Target, Response regulatory domain-containing protein from Desulfosarcina: MLLLYAKVQNGVTRALKPILNGRSPGVGLETYADLNDLFDRLHKPRFNLEIGILDIASEGELDRLLTIRELLSDMRLVLVLPDKNPHTVAKAHALAPRFITFADAGIAPLASVISKMLACRTMPMTAPPAAPETACH

Starting nanobody binder, numbered sequentially along the chain: QVQLVESGGGLVRPGGSLRLSCAASGSTSNLDIYGWYRQAPGKQRELVARIIYESIPNYADSVKGRFTISRDNAKNAVYLQMNSLKPEDTAVYYCNAENVFNSFSDYWGQGTQVTVSS

All structures and binding effects here are computed predictions, not experimental measurements.

## Variant 1: Y53F

Binder Tyr53, in CDR2, rests against target Pro86 and Val89. Predicted binding by the Y53F variant trails that of the parent sequence, which is kept. Phenylalanine reaches the same residues, so the hydroxyl appears useful, although the contacts do not show why.

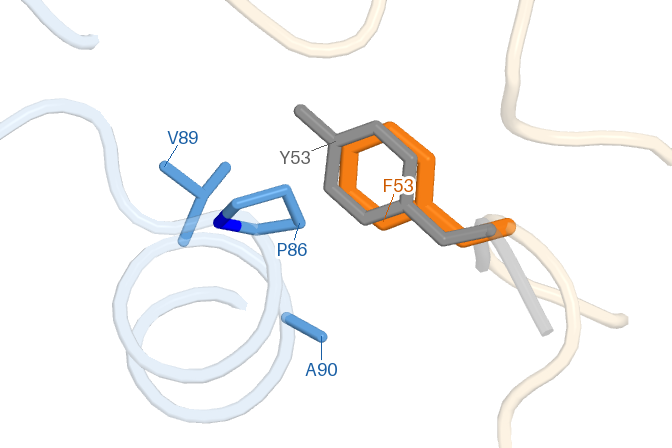
Y53F beside target Pro86, Val89 and Ala90, with the old side chain gray, the new one orange and target residues blue. Here and below, any dashes link polar atoms that lie close in one sampled model; the description keeps to bonds found in a majority of the models.

## Variant 2: F101D, S103T

In CDR3, binder Phe101 packs against target Val89, Ile100 and Phe102 and shares a backbone hydrogen bond with Ile100. Binder Ser103 hydrogen-bonds to the backbone of target Arg98. Together, F101D and S103T severely impair predicted binding and are dropped. No reliable complex emerges, plausibly because aspartate puts a charge on a hydrophobic patch, though threonine may contribute.

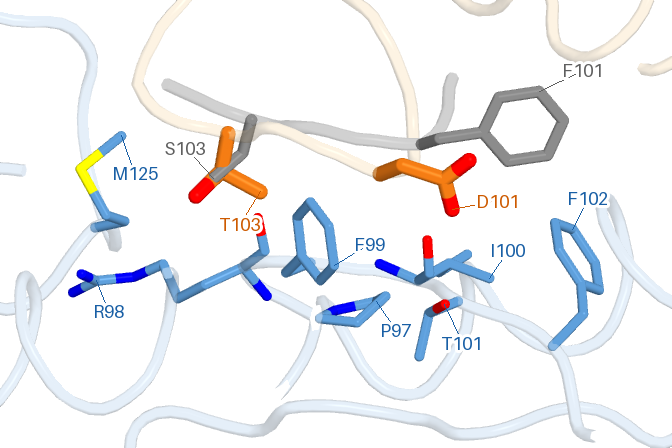
F101D and S103T overlaid on the parent's pose, near target Arg98, Ile100 and Phe102.

## Variant 3: F101Y, S105L

F101Y adds a hydroxyl to the binder ring on that hydrophobic patch, while S105L replaces a CDR3 serine with no stable target contact. With both, the binder is predicted to hold the target more firmly, and this becomes the parent sequence. Tyr101 keeps the packing and backbone bond, and Leu105 finds no lasting partner, so the contacts neither explain the gain nor assign it to one mutation.

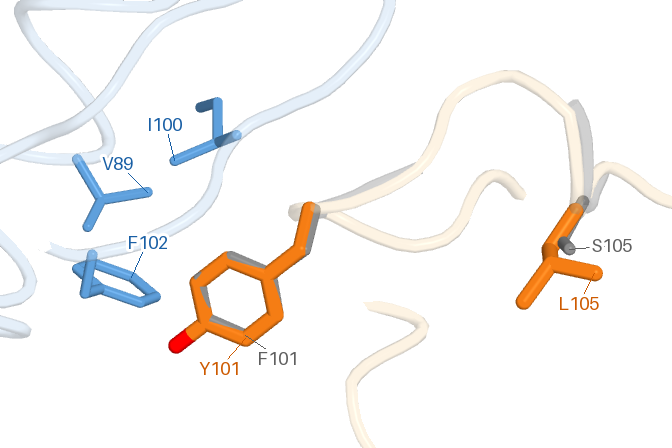
F101Y and S105L, with target Val89, Ile100 and Phe102.

## Variant 4: Y53T, D106N

Y53T removes the binder ring lying on target Pro86 and Val89, and D106N neutralizes a CDR3 aspartate with no regular partner. Predicted affinity declines, and the parent sequence stays. Neither new residue engages the target steadily; threonine is probably too short to replace the ring.

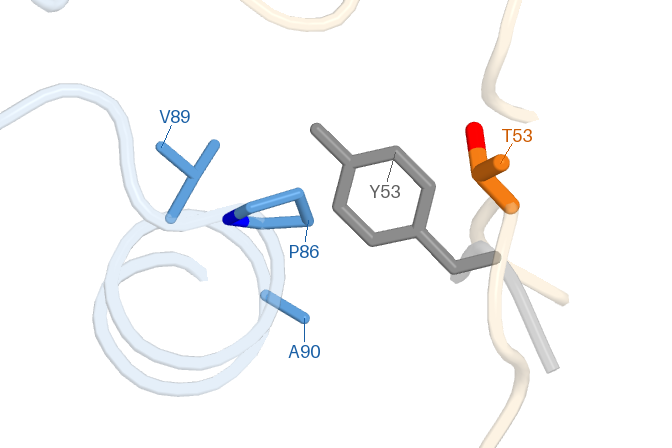
Y53T beside target Pro86, Val89 and Ala90.

## Variant 5: I33T, Y101M

Binder Ile33, in CDR1, leans on target His93, while binder Tyr101 covers target Val89, Ile100 and Phe102. Per the model, binding after I33T and Y101M moves sharply downward, and neither is kept. The binder cannot be placed with confidence. Less hydrophobic bulk at 33, a flexible chain replacing the ring at 101, or both could be responsible.

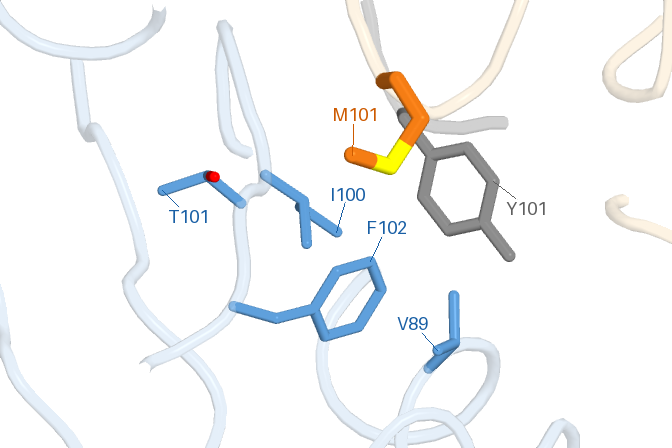
Y101M beside target Val89, Ile100 and Phe102.

## Variant 6: I52T, Y53P, Y101W

Binder Ile52, in CDR2, contacts target Ala90 and His93, on the helix that binder Tyr53 and Tyr101 also touch. If I52T, Y53P and Y101W are introduced, the predicted verdict is severe impairment, so the parent sequence stands. There is no dependable pose to inspect. Threonine adds polarity, proline may distort the loop and tryptophan may crowd its site, but their effects cannot be separated.

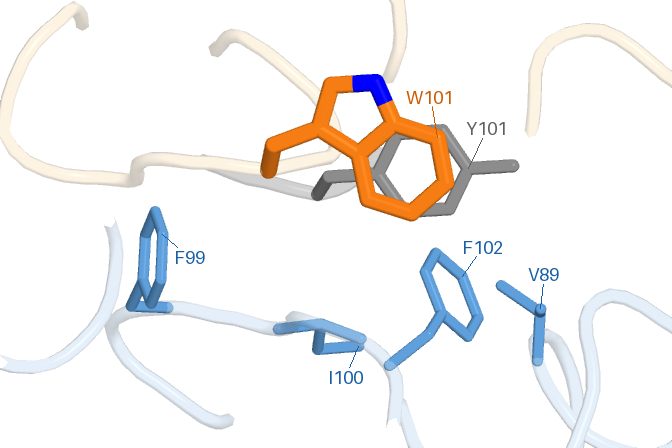
Y101W beside target Val89, Phe99, Ile100 and Phe102.

## Variant 7: F104E

In the parent sequence, CDR3 Phe104 lies against target Val113 and Met117. Predicted binding by the F104E variant resembles that of the parent, which is retained. Glutamate forms a salt bridge with target Lys116, which may roughly repay the lost hydrophobic packing.

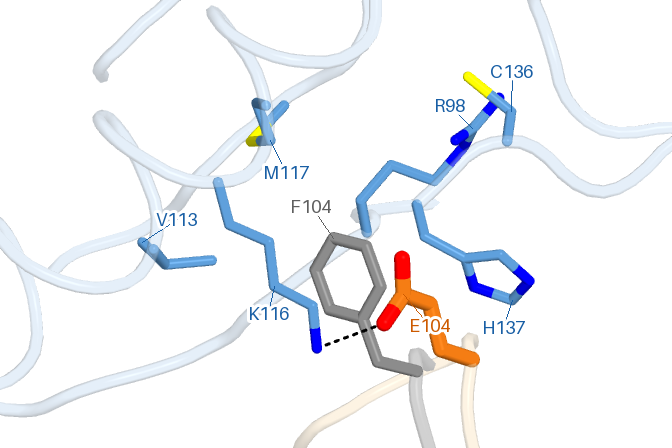
F104E among target Arg98, Val113, Lys116 and Met117.

## Variant 8: I33R, I52D, Y53F

Binder Ile33, Ile52 and Tyr53 together cover the target helix at Pro86, Val89, Ala90 and His93. Combining I33R, I52D and Y53F greatly impairs modelled binding, and the set is discarded. No trustworthy pose results. Y53F is unfavorable alone, but the larger loss probably reflects charges replacing the isoleucines around target His93.

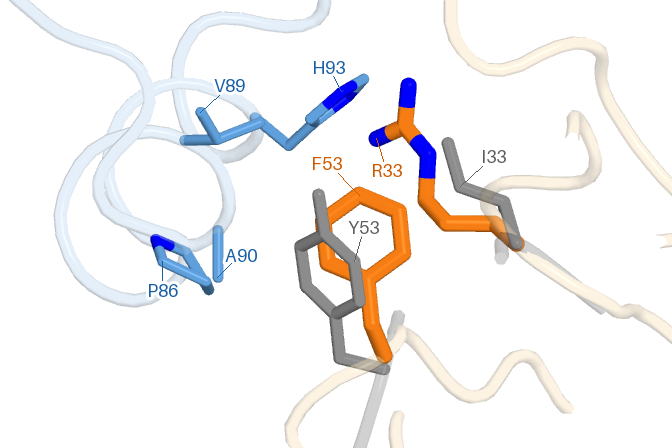
Y53F and I33R overlaid on the parent's pose, near target Pro86, Val89, Ala90 and His93.

## Variant 9: D106Y

D106Y puts an aromatic ring where binder Asp106 has no persistent contact. With it, the binder is expected to hold the target about as firmly, and the parent sequence is unchanged. The tyrosine only grazes target Pro132 and Ala135, apparently too lightly to matter.

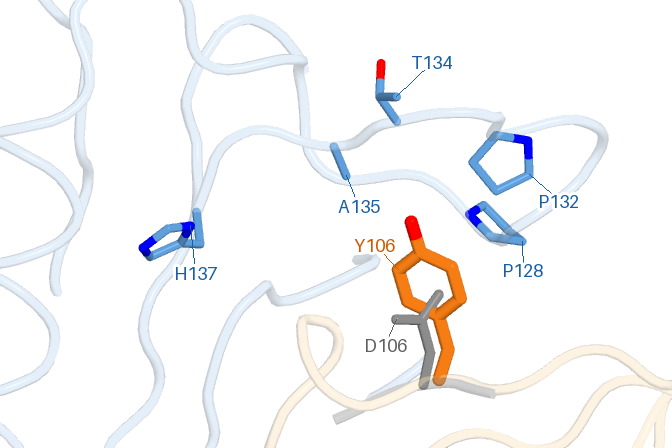
D106Y near target Pro132 and Ala135.

## Variant 10: I56Y

Binder Ile56, in CDR2, has no steady hold on the target. Computed affinity with I56Y improves, and the variant becomes the parent sequence. Tyr56 lies against target Pro86, His87 and Ala90. Its longer, flat side chain likely extends the coverage of the helix that binder Ile52 and Tyr53 already contact.

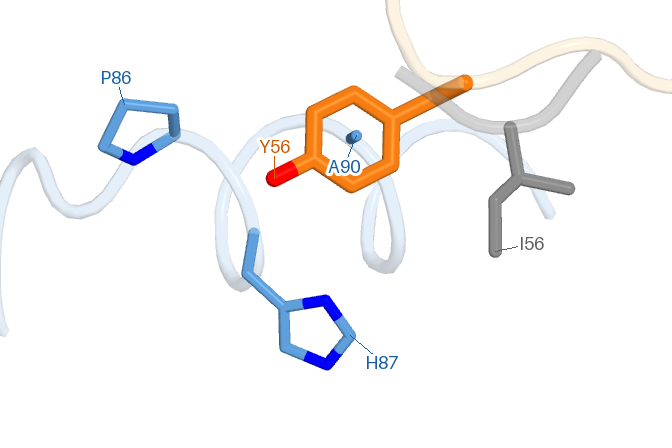
I56Y beside target Pro86, His87 and Ala90, with the old binder overlaid on the new pose.

## Variant 11: F104E

With Tyr56 in place, binder Phe104 touches target Arg98 and Met117. Per the model, binding after F104E moves neither up nor down appreciably, so Phe104 stays. Glutamate has no stable partner this time, and binder Tyr101 loses contact with target Val89. The ring at 104 again seems dispensable, even without a compensating salt bridge.

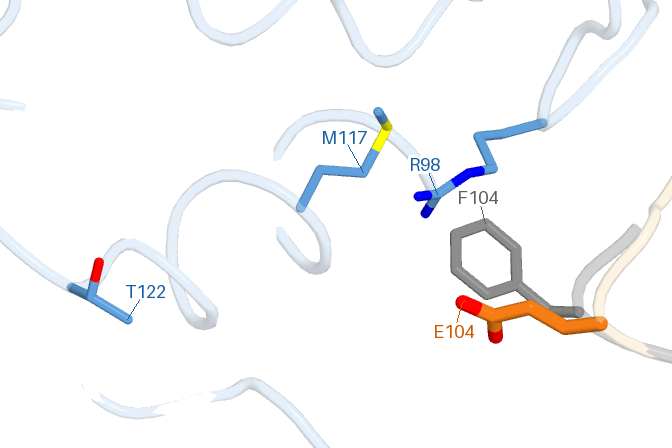
F104E near target Arg98, Met117 and Thr122.

## Variant 12: Y56F, Y101F

Binder Tyr56 meets target Pro86, His87 and Ala90, and binder Tyr101 meets target Val89, Ile100 and Phe102. If Y56F and Y101F remove both hydroxyls, the prediction is impaired binding, so the tyrosines remain. Binder Phe56 loses target Pro86, while the contacts at 101 persist. A preference for tyrosine at 101 would agree with variant 3, but either mutation could carry the cost.

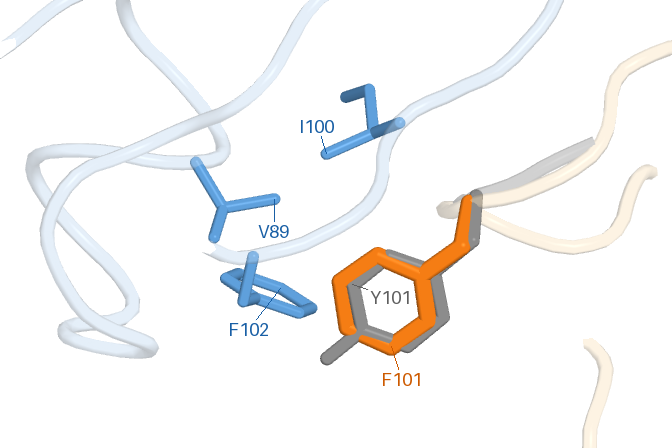
Y101F beside target Val89, Ile100 and Phe102.

## Variant 13: I52Q

Binder Ile52 sits on target Ala90 and His93. Predicted binding by the I52Q variant falls far behind that of the parent sequence, which is kept. The model settles on no convincing complex. This single mutation isolates position 52, suggesting that a long, polar amide cannot replace a compact, branched side chain against the helix.

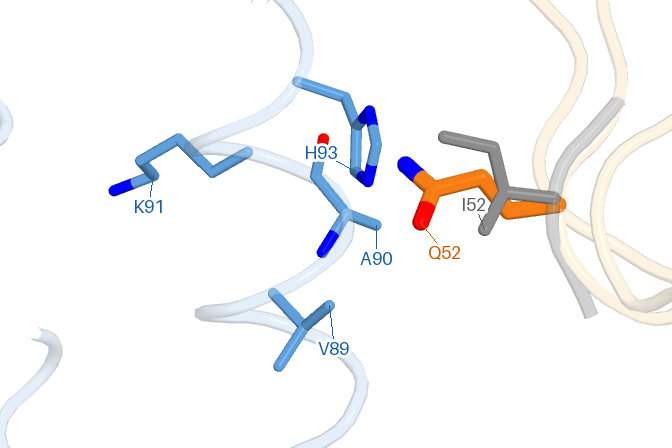
I52Q overlaid on the parent's pose, near target Ala90 and His93.

## Variant 14: N102D, F104E, D106S

In CDR3, binder Asn102 touches target Phe99, binder Phe104 touches target Arg98 and Met117, and binder Asp106 has no steady partner. Together, N102D, F104E and D106S improve predicted binding, giving a new parent sequence. Asp102 keeps its packing and forms a salt bridge with target Arg98, while Glu104 pairs with target Arg98 and Lys116. Ser106 remains unengaged. Charge complementarity is the likely reason, but F104E alone is neutral, so the gain appears to need at least one accompanying mutation.

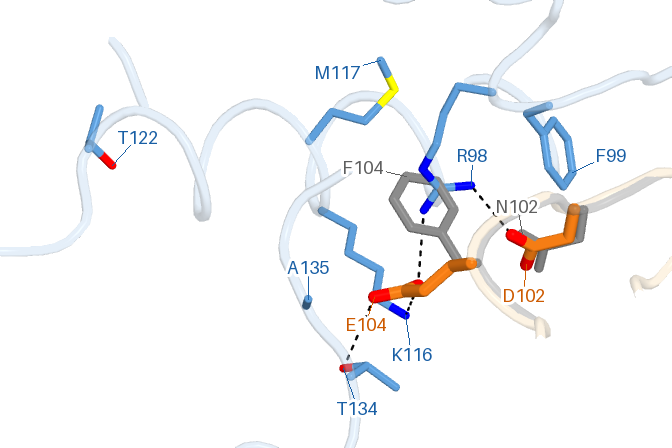
F104E and N102D with target Arg98, Phe99 and Lys116.

## Variant 15: E54V, Y56F, Y101F

Binder Glu54, in CDR2, has no stable contact; Tyr56 lies on the target helix and Tyr101 on target Ile100 and Phe102. With E54V, Y56F and Y101F, the binder is predicted to hold the target far less firmly, and none is adopted. Both rings keep their contacts, and Phe101 adds target Val89, but the binder shifts and its Glu104 loses the bridge to target Lys116. The steeper fall than in variant 12 may reflect E54V or the different parent sequence.

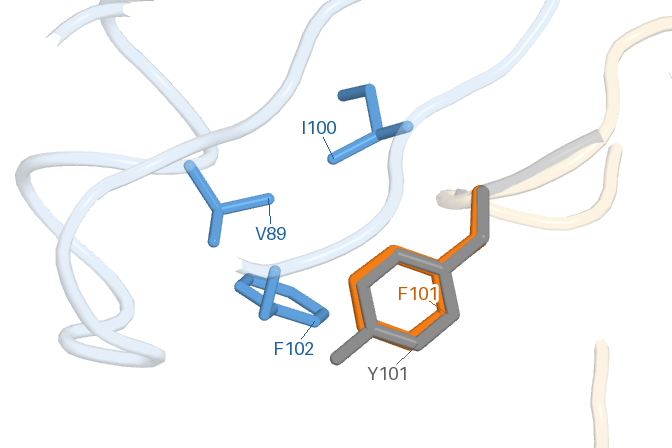
Y101F with target Val89, Ile100 and Phe102.

## Variant 16: I52T, Y56W, E104S

Binder Ile52 and Tyr56 pack along the target helix, and binder Glu104 pairs with target Arg98 and Lys116. Predicted affinity with I52T, Y56W and E104S declines steeply, leaving the parent sequence in place. In a shifted pose, Thr52 still meets target Ala90 and His93, Trp56 meets target His87 and Lys91, and Ser104 meets target His137. Binder Arg50 and Tyr53 gain hydrogen bonds to target His93 and the Pro86 backbone, respectively. These apparently cannot offset the altered packing and the salt bridges lost at binder positions 102 and 104.

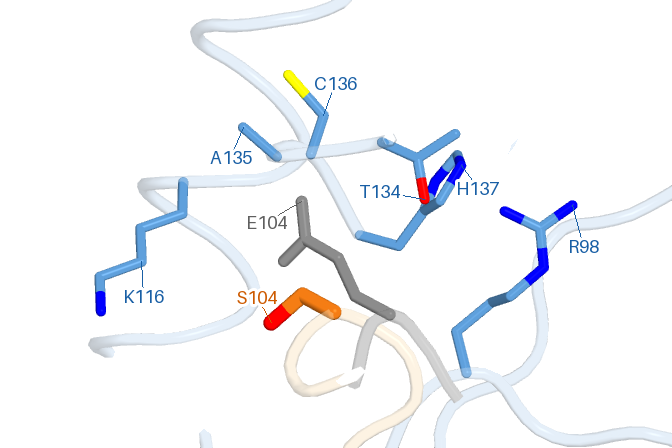
E104S near target Arg98, Lys116 and His137.

## Variant 17: R50Y, Y56I

In CDR2, binder Arg50 only brushes target His93, while binder Tyr56 covers target Pro86, His87 and Ala90. Per the model, binding after R50Y and Y56I moves far downward, and both are dropped. The bound arrangement is uncertain. Y56I undoes a favorable mutation, and a rigid ring at 50 may add crowding.

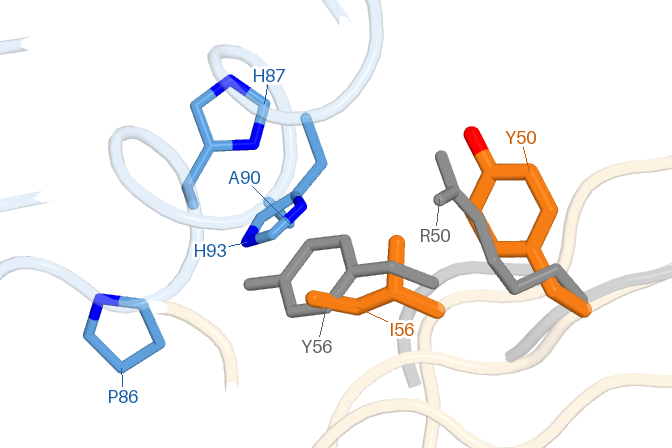
R50Y and Y56I overlaid on the parent's pose, near target Pro86, His87, Ala90 and His93.

## What the target wants

Variant 14 is the best design overall, with predicted binding far above that of the starting nanobody. It carries I56Y, F101Y, N102D, F104E, S105L and D106S.

Final sequence: QVQLVESGGGLVRPGGSLRLSCAASGSTSNLDIYGWYRQAPGKQRELVARIIYESYPNYADSVKGRFTISRDNAKNAVYLQMNSLKPEDTAVYYCNAENVYDSELSYWGQGTQVTVSS

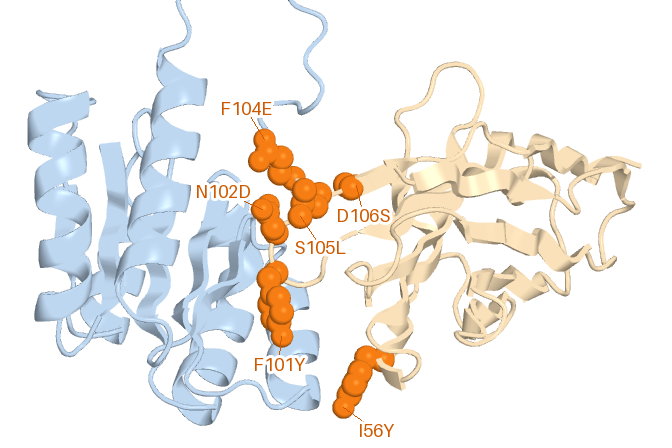
The final complex, with the target pale blue, the binder pale orange and side chains that differ from the start as orange spheres.

Along the target helix from Pro86 to His93, the predictions favor isoleucine at binder position 52 and tyrosines at 53 and 56, each supported by a single mutation. Binder Ile33 and Val100 complete the hydrophobic packing around target His93.

In CDR3, they favor Tyr101 and Ser103, which make backbone hydrogen bonds with target Ile100 and Arg98, and acidic side chains at 102 and 104 facing target Arg98 and Lys116. These preferences rest on combined mutations. Binder positions 105 and 106 show little direct role.

The predictions argue against glutamine at binder position 52 and against shortening Tyr53 or removing its hydroxyl. On the weaker evidence of combined mutations, they also disfavor polar or charged residues at 33 and 52, and replacing Tyr56 or Tyr101, even with other aromatics.